Scientist: An arginine sits on a strand of our target, the Escherichia coli arsenical resistance operon repressor, offering a charged tip and a long stem to pack against.

The target sequence is: MLQLTPLQLFKNLSDETRLGIVLLLREMGELCVCDLCMALDQSQPKISRHLAMLRESGILLDRKQGKWVHYRLSPHIPSWAAQIIEQAWLSQQDDVQVIARKLASVNCSGSSKAVCI

The starting nanobody is: EVQLVESGGGLVQPGGSLRLSCAASGFIGFIKSMGWFRQAPGQEREFVALIKIKDGSTDYSDSARGRFTISRDNAKNTVYLQMNSLKPEDTGVYFCAASLVRDTRSAELYDYWGQGTQVTVSS

Computed backbone of the complex, before any changes:
Amino acid sequence: MLQLTPLQLFKNLSDETRLGIVLLLREMGELCVCDLCMALDQSQPKISRHLAMLRESGILLDRKQGKWVHYRLSPHIPSWAAQIIEQAWLSQQDDVQVIARKLASVNCSGSSKAVCI
Amino acid sequence: EVQLVESGGGLVQPGGSLRLSCAASGFIGFIKSMGWFRQAPGQEREFVALIKIKDGSTDYSDSARGRFTISRDNAKNTVYLQMNSLKPEDTGVYFCAASLVRDTRSAELYDYWGQGTQVTVSS
Repeated sequence: MLQLTPLQLFKNLSDETRLGIVLLLREMGELCVCDLCMALDQSQPKISRHLAMLRESGILLDRKQGKWVHYRLSPHIPSWAAQIIEQAWLSQQDDVQVIARKLASVNCSGSSKAVCI
Repeated sequence: EVQLVESGGGLVQPGGSLRLSCAASGFIGFIKSMGWFRQAPGQEREFVALIKIKDGSTDYSDSARGRFTISRDNAKNTVYLQMNSLKPEDTGVYFCAASLVRDTRSAELYDYWGQGTQVTVSS
């Protein structure tokens, strides 16, 4: 089994966009690409590239829900890596929660995945 | 990785009570909800109860509402299911589960599962 190394984790998280993706997913659990584009004010091609890098490293999983692809933190992340992500999230918690509140107020209700624009 | 261990199952008469426990170990900081599911032989796993970690709010299946109570002891990282007024229909293997994604009745969104504890309600 391929294991996530500290070098791979830190390389992935040393990018502002990838760090933002990971912290938002820690906060909200699961998001689609358009949520992340909106929250991080980045283009879809850029966000999709970063999501692919995070998925290939084992940090994220994707799943299809209808015609949309959703991303989440992998449940198989080693405990040491999860704790690093948690501490990073704690250091940025106020900023992340502001973004999360804005995203929740604009988009998603019970059928929110269908409105992912 | 999170590990969940259930305990408290057993044989009980109709009308009786049991208290199930689910101890969580490992890194639990990402968990959004914990819950209980049950499975009778030859049937699909069915939702029983959940508790949302952030605010402690709960949700119950129609068959559990009014008879079962889910609760959590944050200090011990343990979730309980108090089952009262048990019926033969409650017989099955009870599984503790945890979701990193959201509070949900859907078993497919639960990431960690215990091995289960048997509950048998019979005269």

Numbering runs sequentially along each chain, without an antibody scheme, making that arginine Arg72. How should I read the comparisons?

Colleague: Every structure and outcome is computed rather than measured, so treat each as a plausible guess. The starting binder has no reliably predicted position on the target.

Scientist: What happens in the binder's CDR3 with tyrosine in place of Leu100 and leucine in place of Val101?

Colleague: Computed binding goes down. Neither design docks convincingly, so contacts cannot explain it. The start remains the running best.

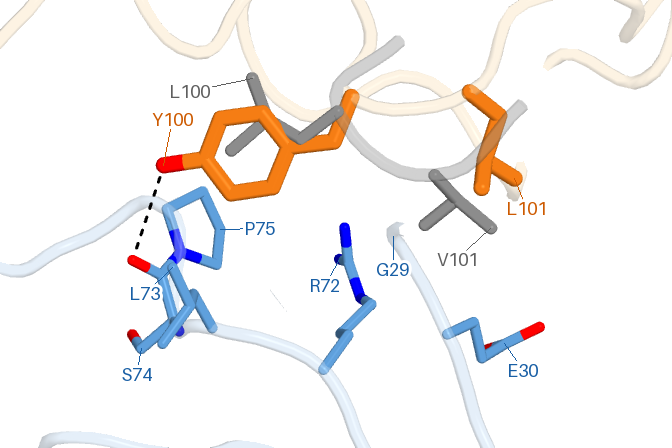
Tyrosine at 100 and leucine at 101 near target Glu30, Arg72 and Pro75, with old side chains gray, new ones orange and target residues blue. In every panel, a dashed line is a polar contact in that particular model; the description keeps to bonds found in a majority of the models.

Scientist: And histidine in place of Lys32 in CDR1, with threonine in place of Ser99 in CDR3?

Colleague: That ranks higher and becomes the running best. The binder now has a defined position, though neither new residue touches the target consistently, leaving the cause unclear.

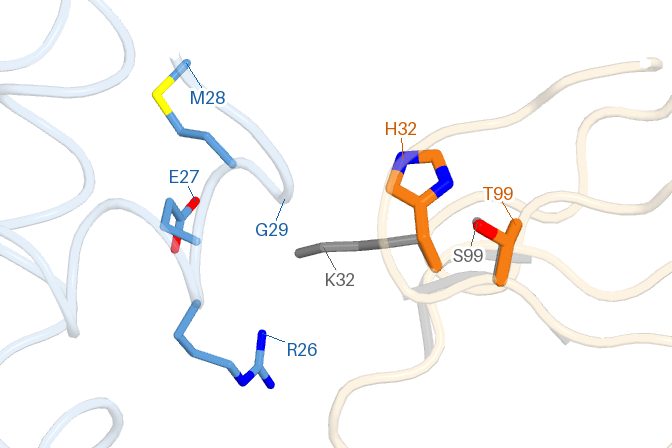
Histidine at 32 and threonine at 99, with target Arg26 through Gly29.

Scientist: What about asparagine in place of Leu100?

Colleague: Computed binding holds level, so the running best stands. Leucine rests against target Pro75, whereas asparagine lies against Arg72 and hydrogen bonds to it and to the Leu73 backbone. Binder Arg102 gains a hydrogen bond to the target's Glu27 backbone, but binder Val101 leaves Arg72. Gains and losses may cancel.

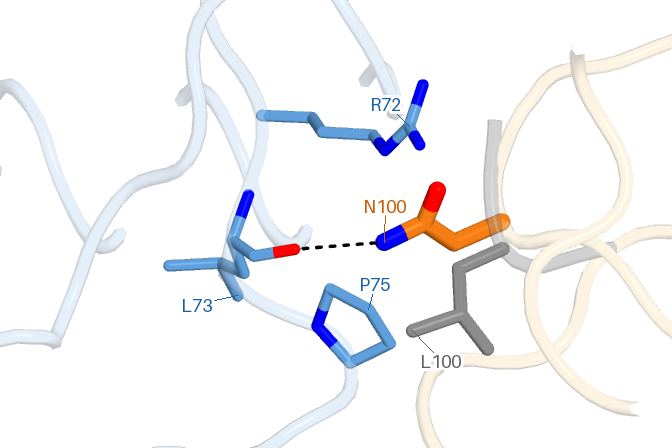
Asparagine at 100 beside target Arg72, Leu73 and Pro75.

Scientist: In CDR1, isoleucine in place of Phe27?

Colleague: It is expected to be a far weaker binder, so phenylalanine stays. The ring lies across Ala82, Gln83 and Glu86 on a target helix, and without it the docking becomes uncertain. A smaller, branched side chain probably covers that surface poorly.

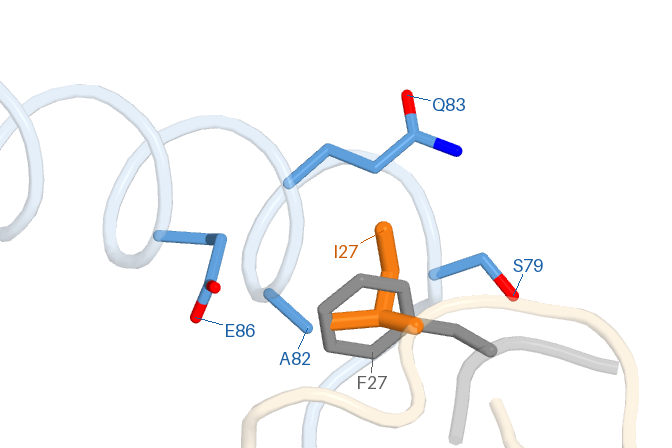
Isoleucine at 27 with target Ala82, Gln83 and Glu86.

Scientist: Suppose a step combines valine in place of Met34, asparagine in place of Leu100 and isoleucine in place of Val101.

Colleague: Computed binding goes up sharply, and all three carry forward. Asn100 again hydrogen bonds to target Arg72 and the Leu73 backbone. Ile101 keeps valine's contacts with target Glu30 and Arg72, perhaps filling the space better. Val34 in CDR1 has no lasting contact, though binder His32 now meets target Gly29. Asparagine alone was neutral, so the gain seems to need at least one of its companions.

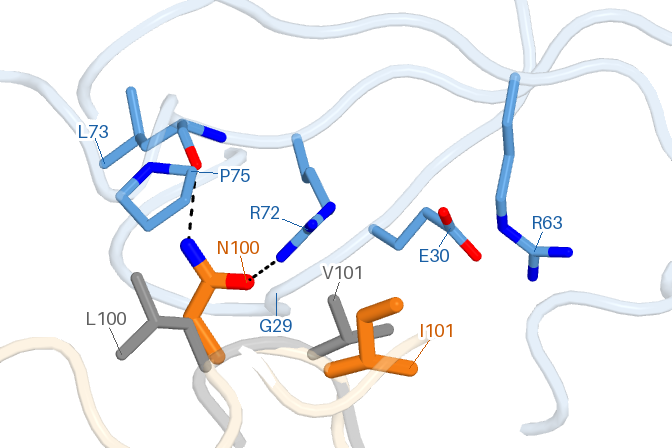
Asparagine at 100 and isoleucine at 101 beside target Glu30, Arg72 and Leu73.

Scientist: Then serine in place of Asp55, with proline in place of both Ile101 and Arg102?

Colleague: The ranking hardly moves, and none is kept. Pro101 preserves isoleucine's contacts, while position 102 shifts from target Met28 to Gly29. Position 55 in CDR2 stays unengaged. Binder Lys54 loses its salt bridge to target Glu27 and approaches the similarly charged Arg26. New packing, of Lys54 on target Trp89 and binder Glu1 on target Ser79, may compensate.

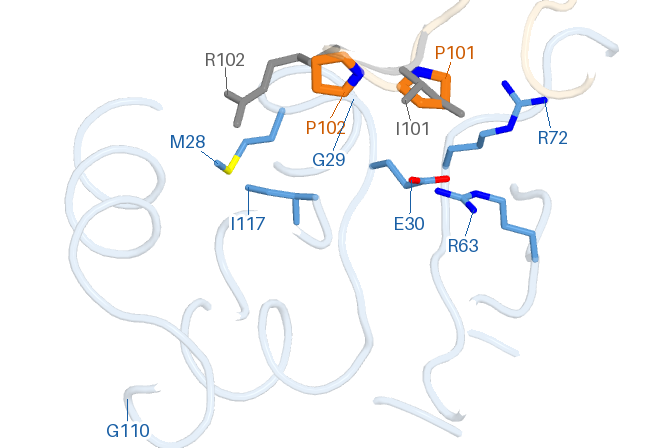
Prolines at 101 and 102 with target Met28, Gly29, Glu30 and Arg72.

Scientist: How about leucine in place of Ile101, again with proline in place of Arg102?

Colleague: This pair ranks lower and is dropped. Leucine still touches target Glu30 and Arg72, and proline again trades target Met28 for Gly29. Leucine's shape may fit less well, but the contacts don't settle that.

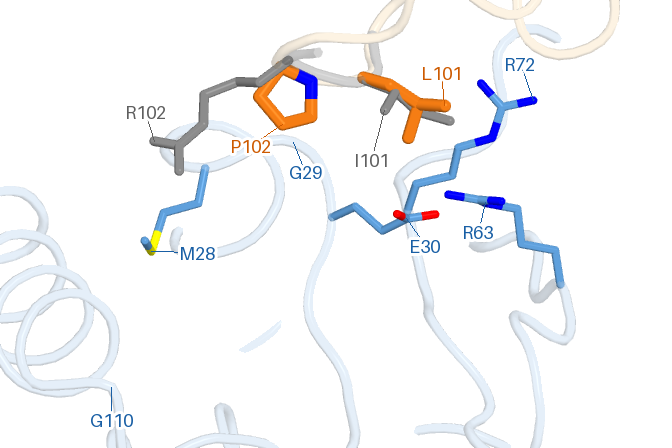
Leucine at 101 and proline at 102 with target Met28, Gly29, Glu30 and Arg72.

Scientist: What of asparagine in place of Lys54 in CDR2, and tyrosine in place of both Asn100 and Leu109 in CDR3?

Colleague: Computed binding goes down, leaving the running best unchanged. The salt bridge to target Glu27 disappears, and Tyr100 exchanges asparagine's hydrogen bonds for packing along target Leu73 to Pro75. Tyr109 keeps contact with target Arg63, which binder Ile101 now also reaches, and hydrogen bonds to the target's Lys64 backbone. The lost polar contacts may outweigh these additions.

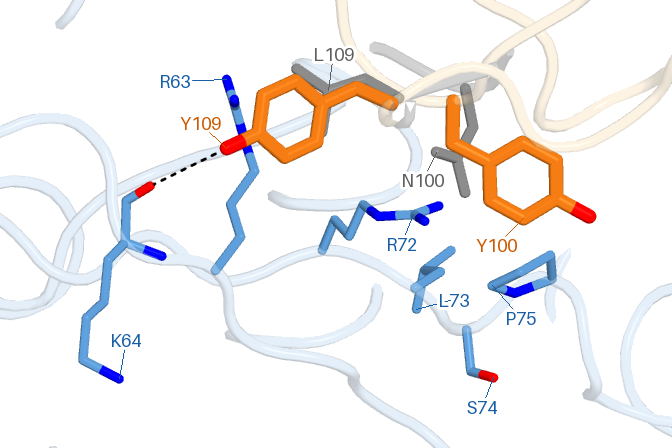
Tyrosines at 100 and 109 with target Arg63, Lys64 and Arg72 through Pro75.

Scientist: Now threonine in place of Ser33, alanine in place of Thr58 and proline in place of Arg102?

Colleague: That is expected to be a stronger binder, and becomes the running best. Pro102 leaves target Met28 for Gly29 and Glu30, while binder Tyr112 loses target Pro75. Positions 33 in CDR1 and 58 in CDR2 make no persistent contact before or after, so the interface offers no clear explanation.

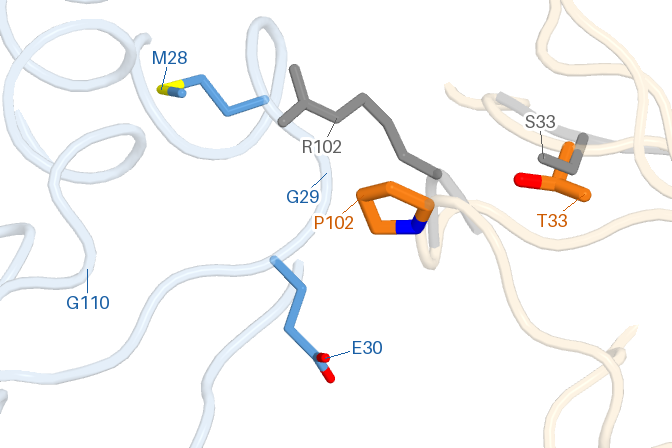
Proline at 102 and threonine at 33 with target Met28, Gly29 and Glu30.

Scientist: What if arginine goes back in place of Pro102?

Colleague: It ranks about the same, so proline stays. Arginine returns to target Met28, and binder Glu1 and Tyr112 pick up target Ser79 and Pro75, respectively. Binder His32 loses hydrogen bonds to the target backbone at Glu27 and Gly29. The tie suggests the previous gain came from Thr33, Ala58 or both, perhaps through loop shape.

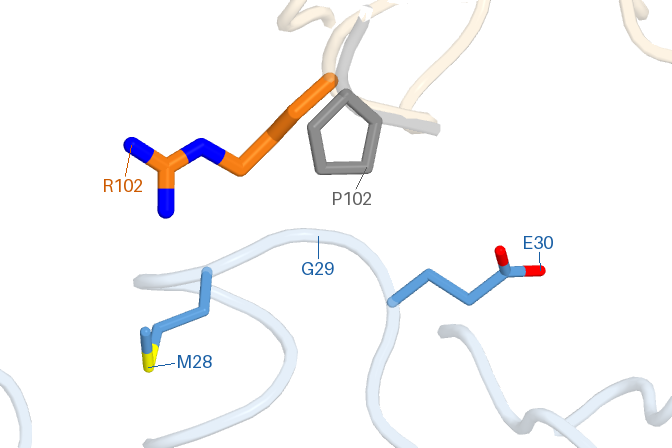
Arginine at 102 beside target Met28, Gly29 and Glu30.

Scientist: And glutamate in place of both His32 and Ile101?

Colleague: Computed binding goes down steeply, and both are discarded. His32 was hydrogen bonding to the target backbone at Arg26, Glu27 and Gly29, with Ile101 against target Glu30 and Arg72. Now no dependable placement emerges. Negative charges near target Glu27 and Glu30 may be repelled, though either change could be responsible.

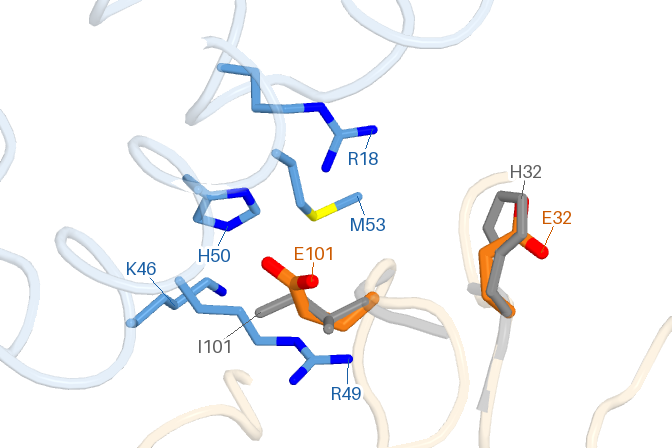
Glutamates at 32 and 101, with the old binder laid onto the new pose and target Arg18, Lys46, Arg49 and His50 drawn.

Scientist: Consider tyrosine in place of Phe27, arginine in place of Lys54 and aspartate in place of Asn100.

Colleague: The design ranks far lower and is set aside. Its docking is uncertain. These look conservative, but together they alter the ring on the target helix, the salt bridge to Glu27 and the hydrogen bonds to Arg72 and Leu73. Tyrosine adds a hydroxyl, arginine adds bulk and aspartate lacks asparagine's hydrogen bond donor. Any of these might matter.

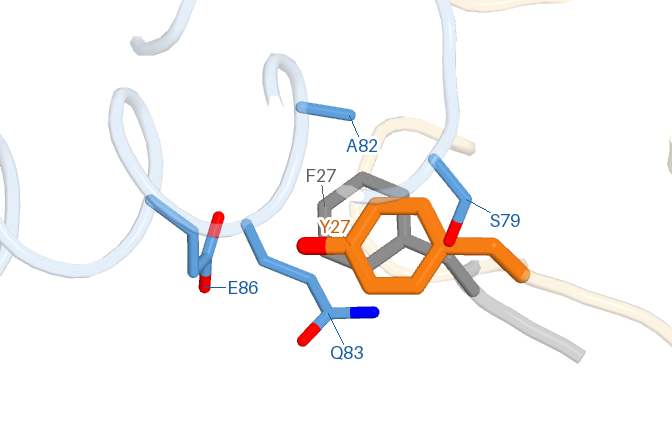
Tyrosine at 27 with target Ala82, Gln83 and Glu86.

Scientist: What does glutamine in place of His32 do?

Colleague: Computed binding goes up slightly, making this the running best. Glutamine keeps hydrogen bonds to the target backbone at Arg26 and Glu27 and still touches Gly29, but loses the bond there and the Met28 contact. Binder Lys54 gains a hydrogen bond to the Glu27 backbone, and binder Tyr112 regains target Pro75. The flexible amide may let the interface settle a little better.

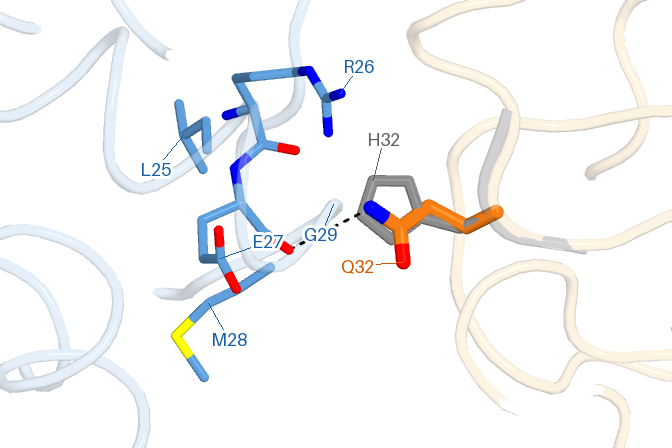
Glutamine at 32 beside target Arg26, Glu27 and Gly29.

Scientist: In CDR3, aspartate in place of Ile101 and glutamine in place of Asp111?

Colleague: A much weaker binder is expected, so neither is kept. No trustworthy pose remains. Asp111 had formed a salt bridge with target Arg72 and touched Pro75. Removing its charge could hurt, as could replacing isoleucine's packing with an acid beside target Glu30.

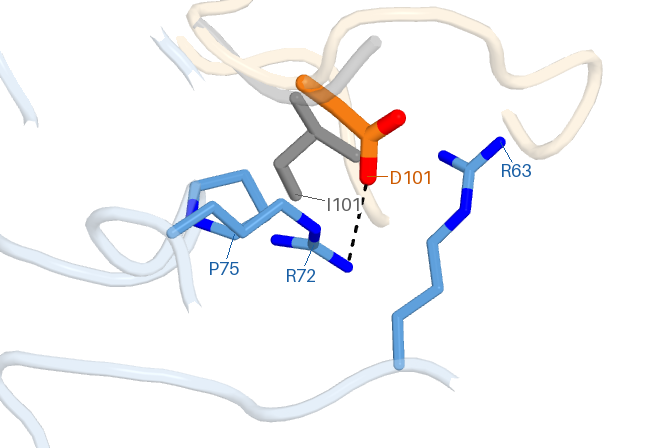
Aspartate at 101, with the old binder laid onto the new pose and target Arg63, Arg72 and Pro75 drawn.

Scientist: And lysine in place of Gln32, tyrosine in place of Asn100 and leucine in place of Ile101?

Colleague: That step ranks lower, and the running best holds. Lys32 bonds to the target's Arg26 backbone but brings positive charge near that arginine. Both it and binder Lys54 lack the earlier bonds to the Glu27 backbone. Tyr100 again swaps hydrogen bonds for packing, Leu101 keeps isoleucine's partners, and binder Phe30 gains target Glu86. Repulsion and lost hydrogen bonds are plausible causes, though neither is isolated.

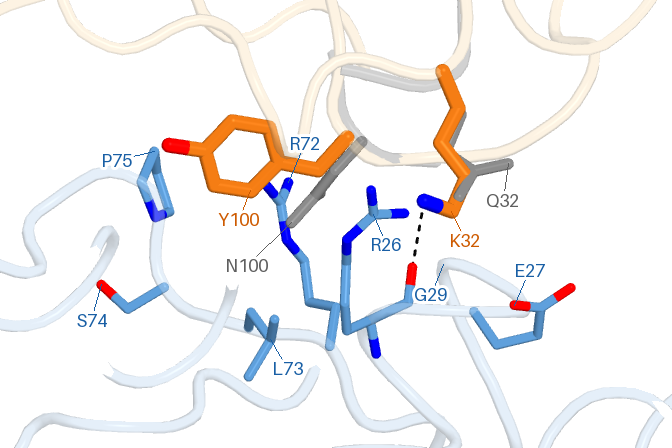
Lysine at 32 and tyrosine at 100 with target Arg26, Glu27, Arg72 and Pro75.

Scientist: Which design comes out best overall?

Colleague: The one carrying Gln32, Thr33, Val34, Ala58, Thr99, Asn100, Ile101 and Pro102. It ranks far higher than the start, with a confidently predicted interface.

Its sequence is: EVQLVESGGGLVQPGGSLRLSCAASGFIGFIQTVGWFRQAPGQEREFVALIKIKDGSADYSDSARGRFTISRDNAKNTVYLQMNSLKPEDTGVYFCAATNIPDTRSAELYDYWGQGTQVTVSS

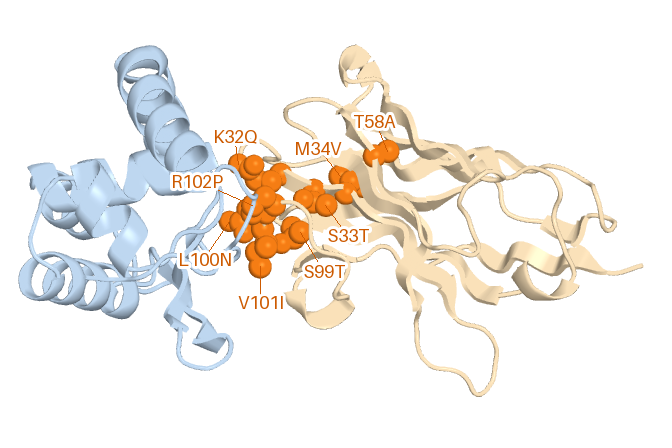
The final complex, with the target pale blue, the binder pale orange and side chains that differ from the start as orange spheres.

Scientist: So what does this target want from a binder?

Colleague: The predictions favor surrounding target Arg72 with an amide at binder position 100, a nonpolar side chain such as isoleucine at 101 and an acid at 111. Beside them, binder Leu109 and Tyr112 cover target Arg63 and Pro75. The target helix around Ala82 takes the binder's Phe27 and Phe30 rings. Near target Arg26 and Glu27, the predictions favor a neutral hydrogen bond donor at 32 and lysine at 54. Position 102 accepts proline or arginine.

The clearest change to avoid is isoleucine at 27. Acids at 101, charges at 32, tyrosine at 100 and leucine at 101 also look unfavorable, though each appears only alongside other changes.